The target is a DUF3848 domain-containing protein from Clostridia.

Target sequence: MTLEQLNTALYEKVYAEQQEFISLLKTMTPENIIQYAYELVIREDILLSLEENDLNAKQCKALLREKKPLDKLFLAWEKHEGEHMNEIRDCIENKANELINAVRVKSERDSR

Starting minibinder sequence: GPFFIVFILRAVLSSGGDSESQYDAIVAIARPLDRGTNDPDIRRLTRDFLRELRETDSESEQIILLILYLARFFRRLRRRRR

Co-folded model of the target and the binder:
């Protein structure tokens, strides 16, 4: 298969998986569907990203081997989002520690 | 982002108890979004959404269509700013 054919096959597989998820949601009440709104939005963003951006042949083949590649990609997004929030926390803590150290150095110099 | 979408969805559910009332609430959200832009992709997205919505006769399907529309709408707004 060409690289273009691989990316098309991957998109079509992920699209079909999204349609299965939507079909499940259609069996629920509107109130219950809203509990899945975040997941549905992210799944849609992943699908649109695959439509807009090509992956290399190894990446396409790896995802095509999965039974539910969209589920896998969503879980990877959730993990990435959790790691991003940890990075924000680290940035806040590092800046606070810099400010604490600047005060300590100034205090030590002034007390000499 | 996704939290704005959930807020919108809660407002839509509070306005209706049937598919007709919910349809009217959804149109009231989508119409200003269409009128507030000159982006032809957003106008086409909104027209296609409203056409699909008119052919839908269940509250559950209407909510699903709205979620997908808003996801695509906000994704296109983010792309315009890059």

All structures and binding outcomes here are computed predictions, not experimental measurements.

## Variant 1: positions 59, 68 and 72

The binder changes E to Q at position 59, L to F at 68 and R to K at 72. It ranks lower than the starting design, which remains the reference, the design on which new changes are made.

Q59 now touches target P30 and F68 reaches target I22, but K72 loses arginine's salt bridge to target E44 and its packing on L48. Binder I5 also leaves target V41. These losses may outweigh the added packing.

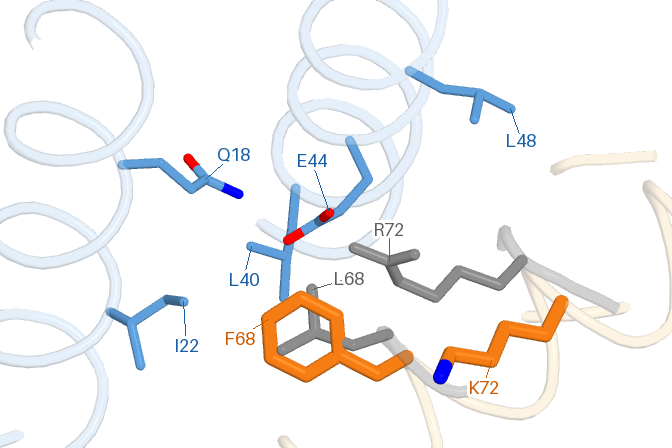
L to F at 68 and R to K at 72 near target I22, L40, E44 and L48, with old side chains gray, new ones orange and target residues blue. These views use one predicted model apiece and draw its polar contacts as dashes; some don't hold up in repeat predictions, and the text doesn't count them.

## Variant 2: positions 2, 13 and 75

With P to A at position 2, L to V at 13 and R to H at 75, the binder is predicted to bind more tightly and becomes the reference.

A2 still meets target Y38, and V13 still covers target P30, E31 and I34. H75 keeps target L48, leaves S49, and replaces the salt bridge to E52 with packing and a hydrogen bond. Binder R10 gains contact with target I34. The compact histidine may suit this partly polar site, but its contribution is not isolated.

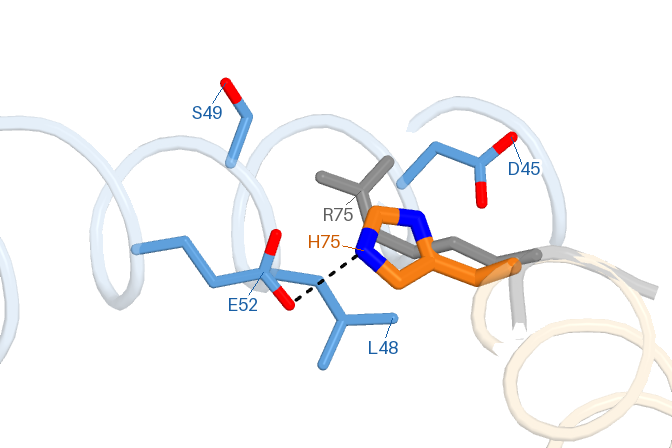
R to H at 75, beside target D45, L48, S49 and E52.

## Variant 3: positions 11, 63 and 80

Changing A to D at position 11, I to L at 63 and R to A at 80 leaves the ranking about the same, and the reference stays.

Binder positions 11 and 80 have no stable target contact before or after. L63 keeps target I33 and adds P30, while binder L68 reaches target I22, with no evident benefit from the extra packing.

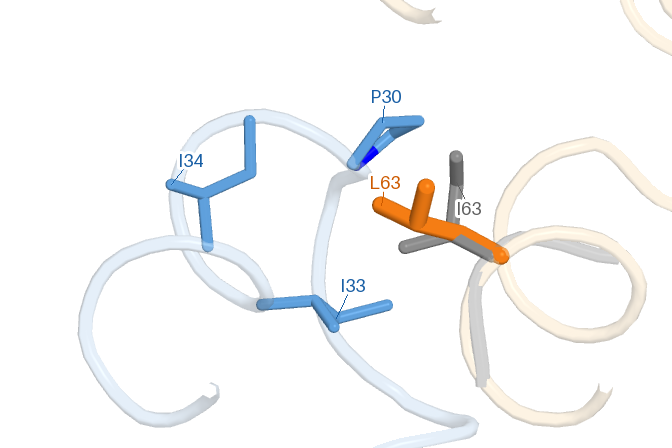
I to L at 63, near target P30, I33 and I34.

## Variant 4: positions 43, 59 and 62

This variant carries R to H at position 43, E to D at 59 and Q to L at 62. It ranks about level with the reference and is not kept.

Binder positions 43 and 62 stay off the interface, and either acid at 59 only grazes target P30. Binder L68 again picks up target I22 without an apparent gain.

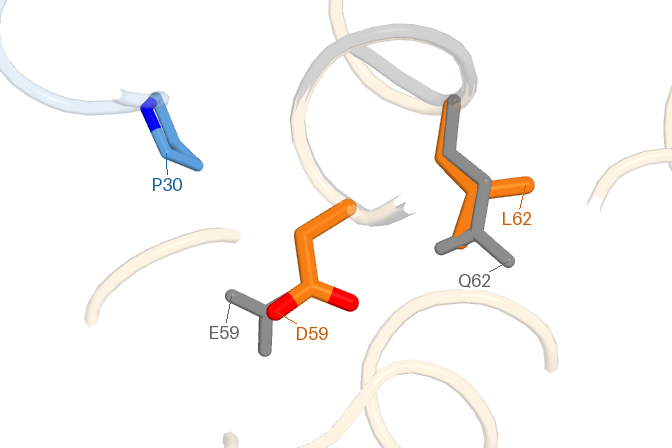
E to D at 59 and Q to L at 62, with target P30.

## Variant 5: positions 68, 71 and 78

The binder's fourth helix takes L to Y at position 68, A to F at 71 and R to Y at 78. The variant is predicted to bind far more weakly and is dropped.

Y68 retains target L40 and E44, but F71 loses E44 and Y78 gives up the salt bridge to target D45. On the first helix, binder A2 and I5 lose target Y38 and V41. Such distant losses suggest that the bulky rings shift how the whole binder sits.

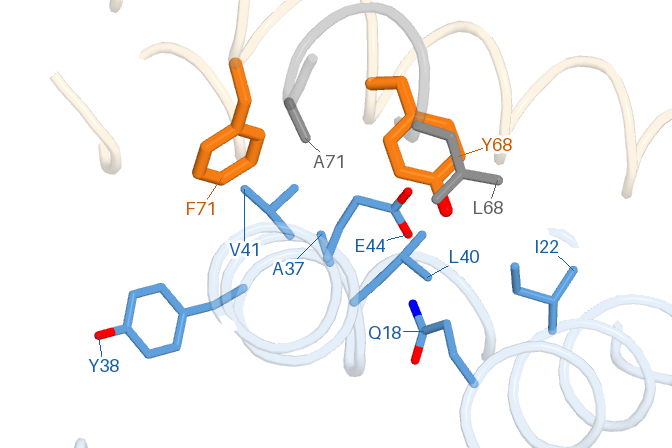
L to Y at 68 and A to F at 71, near target L40, V41 and E44.

## Variant 6: positions 60, 61 and 72

After S to Q at position 60, E to W at 61 and R to V at 72, the design ranks far lower, so the reference holds.

Q60 preserves the hydrogen bond to the backbone of target M28 and adds packing on K26 and I33, while W61 gains target I22. The short, uncharged V72 loses the salt bridge to target E44. That loss, or extra bulk at binder positions 60 and 61, could be responsible.

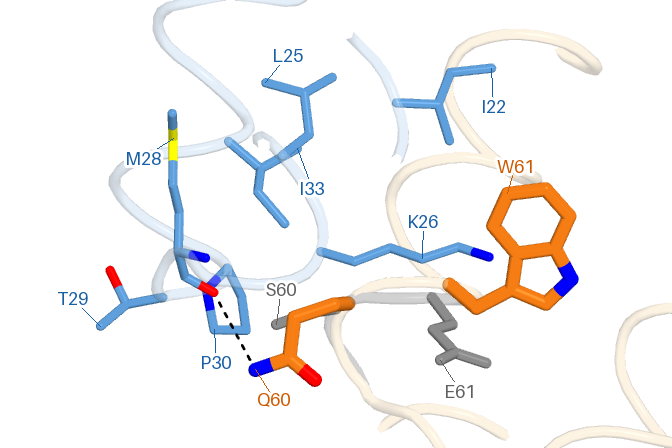
S to Q at 60 and E to W at 61, beside target I22, K26, M28 and I33.

## Variant 7: positions 4, 31 and 38

The binder changes F to L at position 4, R to E at 31 and N to D at 38. Predicted binding is essentially unchanged, and none is carried forward.

Neither the old nor the new residues engage the target steadily, which probably explains why even a charge reversal is tolerated.

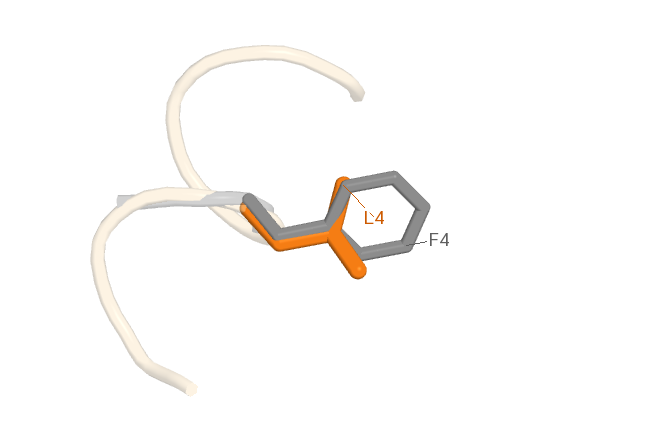
F to L at 4, with no target residue close enough to show.

## Variant 8: positions 6, 10 and 59

V to I at position 6, R to L at 10 and E to M at 59 together rank about the same as the reference, which is retained.

Like their predecessors, I6 only brushes target I34 and A37, and M59 only brushes target P30. L10 rests on target I34 as arginine does, suggesting that this contact needs no positive charge.

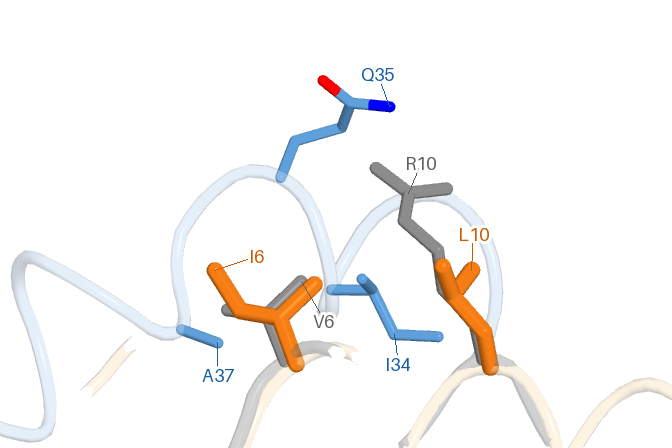
R to L at 10 and V to I at 6, near target I34, Q35 and A37.

## Variant 9: positions 5, 13 and 75

Here the changes are I to T at position 5, V to A at 13 and H to Y at 75. The variant ranks lower and is set aside.

T5 still touches target V41, and Y75 keeps the hydrogen bond to target E52 while adding contact with D45. A13, however, loses target P30 and E31 and scarcely reaches I34. Reduced nonpolar coverage, from the smaller alanine and more polar threonine, is a plausible cause.

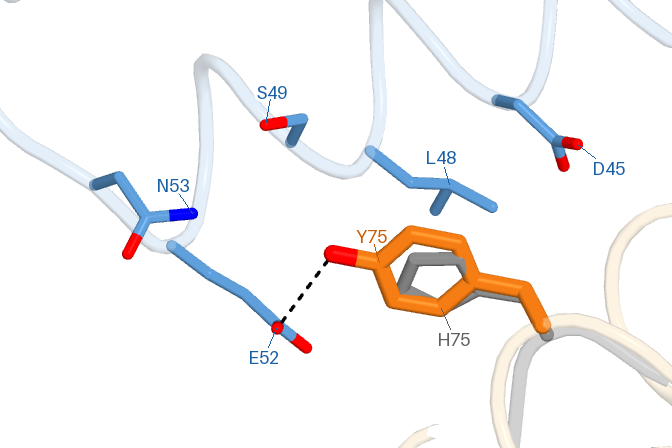
H to Y at 75, beside target D45, L48 and E52.

## Variant 10: positions 59, 60 and 72

Combining E to D at position 59, S to Y at 60 and R to Q at 72 gives a design that ranks far lower. The reference stands.

No reliable bound arrangement is predicted, so the new contacts are unknown. In the reference, S60 hydrogen-bonds to the backbone of target M28 and R72 pairs with target E44. Tyrosine may be too large for the first site, and glutamine lacks the charge for the second.

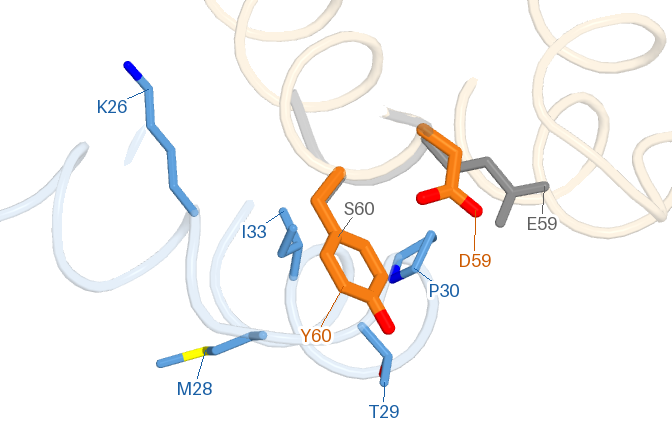
S to Y at 60 and E to D at 59, overlaid on the reference pose near target K26, M28 and P30.

## Variant 11: positions 13, 68 and 72

With V to A at position 13, L to Y at 68 and R to E at 72, the binder is predicted to bind much more weakly. The changes are discarded.

A13 only skims target P30, E31 and I34. E72 loses the salt bridge to target E44 and may be repelled by it. Y68 keeps leucine's partners, but binder A2 and I5 leave target Y38 and V41, as in variant 5. The shared tyrosine may be displacing the first helix.

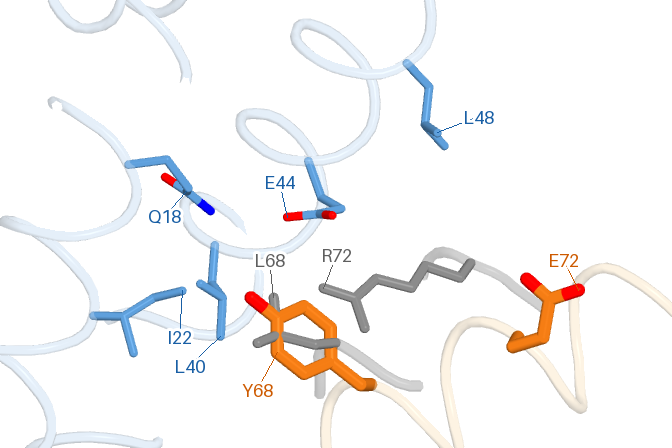
L to Y at 68 and R to E at 72, near target L40, E44 and L48.

## Variant 12: positions 68, 72 and 75

This design has L to M at position 68, R to Y at 72 and H to N at 75. It ranks lower and is not adopted.

M68 trades target L40 and E44 for I22. Y72 touches target L48 and replaces the salt bridge to E44 with a hydrogen bond, while N75 bonds to target D45 instead of E52. The new polar contacts apparently do not compensate for what is lost.

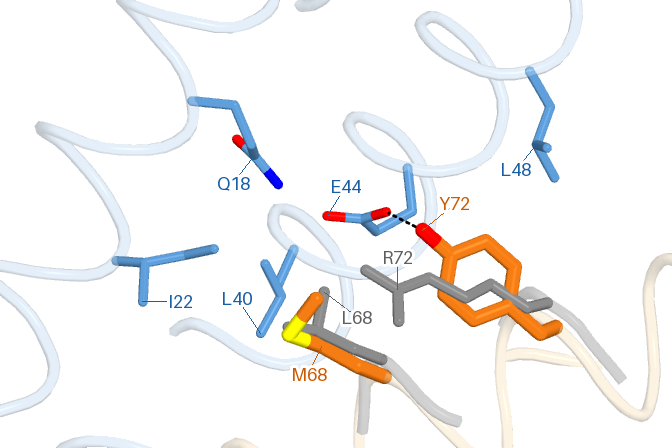
L to M at 68 and R to Y at 72, with target I22, L40, E44 and L48.

## Variant 13: positions 9, 64 and 68

The changes are L to A at position 9, I to V at 64 and L to V at 68. This variant ranks higher and becomes the reference.

A9 largely withdraws from target I34. V64 keeps target L25, K26 and I33 and adds I22, while V68 retains target L40 and E44. Binder A2 gains target V41, and binder V6 settles against target A37 and Y38. Smaller side chains may let the helices sit closer to the target, though no single change can be credited.

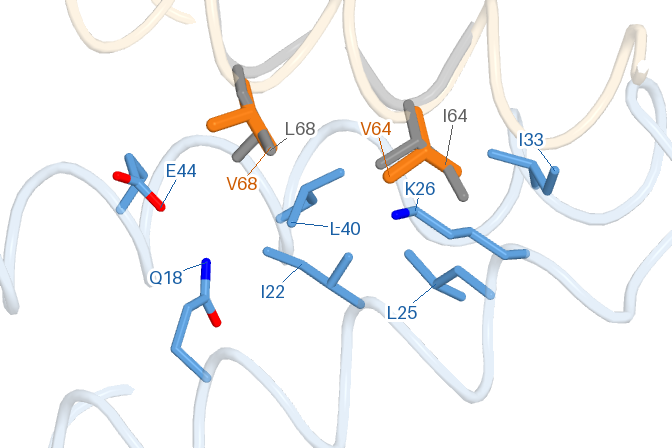
I to V at 64 and L to V at 68, facing target I22, L25, K26, I33, L40 and E44.

## Variant 14: positions 3, 5 and 78

Changing F to I at position 3, I to L at 5 and R to T at 78 yields a binder predicted to bind more weakly. Variant 13 remains the reference.

I3 and L5 maintain contact with target Y38 and V41, respectively. T78 loses the salt bridge to target D45, and binder V68 slips off target E44. The missing charge pair is a likely contributor, consistent with variant 5.

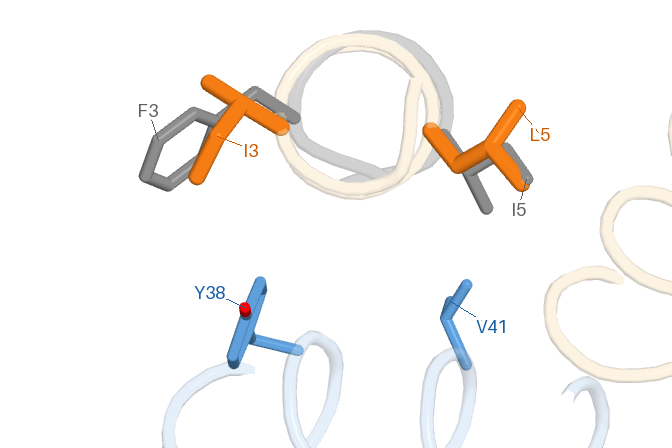
I to L at 5 and F to I at 3, beside target Y38 and V41.

## Variant 15: positions 13, 60 and 68

V to L at position 13, S to N at 60 and V to I at 68 together rank lower and are not kept.

N60 hydrogen-bonds to the backbone of target K26 rather than M28. L13 loses target I34, and I68 exchanges target E44 for I22, which binder V64 no longer touches. The larger side chains may disturb the reference's close fit.

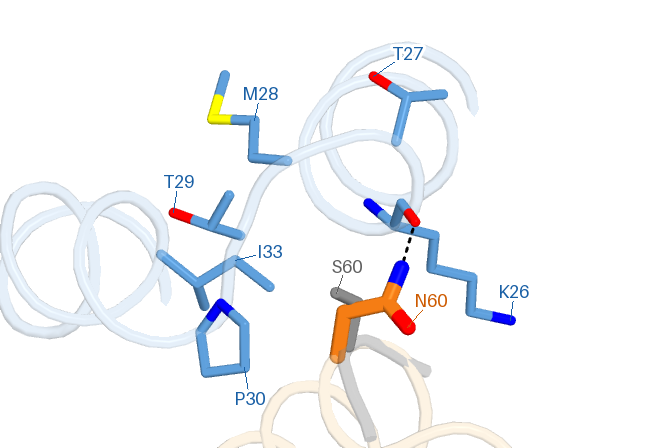
S to N at 60, near target K26, M28 and P30.

## Variant 16: positions 36, 50 and 68

The binder takes G to R at position 36, L to R at 50 and V to L at 68. Its ranking hardly moves, and the reference stays.

Binder positions 36 and 50 remain outside the interface. L68 keeps target L40 and E44 and takes over target I22 from binder V64. Leucine and valine thus seem comparable here, suggesting that position 68 alone does not explain the gain in variant 13.

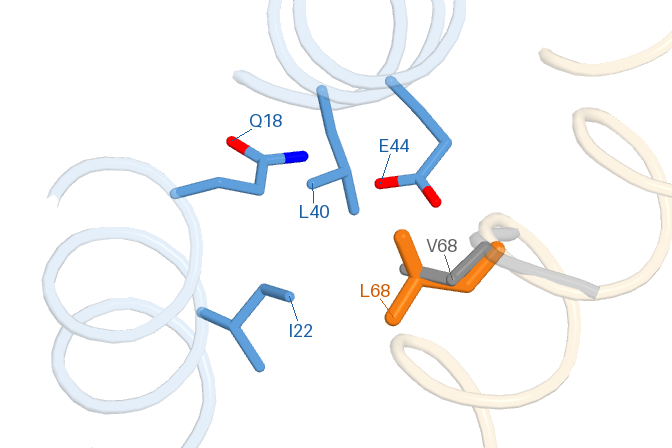
V to L at 68, with target I22, L40 and E44.

## Variant 17: positions 5, 59 and 60

With I to F at position 5, E to S at 59 and S to A at 60, the design is predicted to bind far more weakly, leaving the reference in place.

F5 still meets target V41, and S59 remains marginal at target P30. A60 touches target K26 but lacks the hydroxyl that bonds to the M28 backbone, and binder I63 loses target I33. The missing bond may loosen this end of the helix, although bulk at position 5 could also matter.

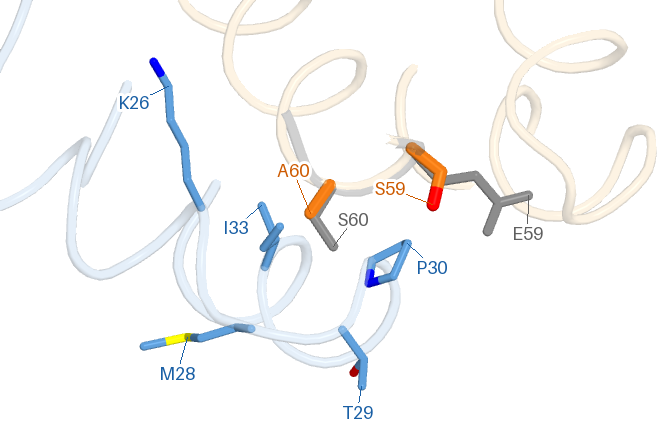
S to A at 60 and E to S at 59, near target K26, M28, P30 and I33.

## What the target wants from a binder

The best design overall is variant 13, which includes the changes of variant 2. It ranks far higher than the start, and its interface is predicted with confidence.

Final sequence: GAFFIVFIARAVVSSGGDSESQYDAIVAIARPLDRGTNDPDIRRLTRDFLRELRETDSESEQIVLLIVYLARFFHRLRRRRR

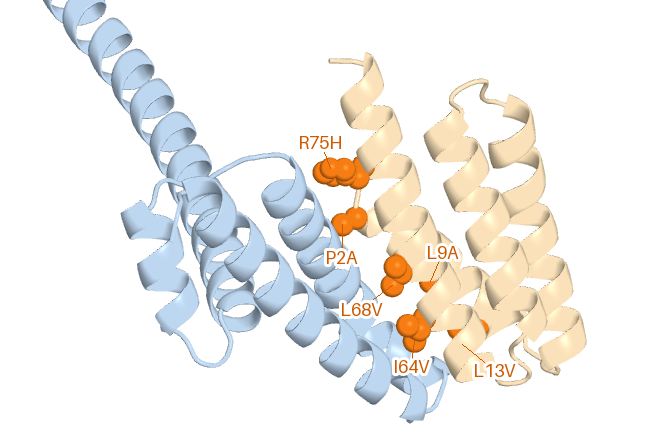
The final complex, with the target pale blue, the binder pale orange and side chains that differ from the start as orange spheres.

The predictions favor compact nonpolar side chains on the binder's first and fourth helices. On the first, A2, F3, I5 and V6 cover target A37, Y38 and V41, while V13 spans target P30, E31 and I34. On the fourth, I63, V64, I67, V68 and A71 cover the target surface around I22, L25, I33, L40 and V41. Alanine at binder position 9 with valine at 64 fares well, alongside either valine or leucine at 68.

Polar contacts flank this core. The favored design has S60 bonded to the backbone of target M28, and it matches the target's acids: binder R72 with target E44, R78 with D45, and H75 and R79 with E52.

The predictions argue against aromatic residues at binder positions 68 and 71, alanine at 13, and replacing S60, R72 or R78. Every variant with such a change ranks lower, though each carries other changes too, so the individual effects are inferred. Extra contacts alone do not reliably raise the ranking, and the changes tried away from the interface make little predicted difference.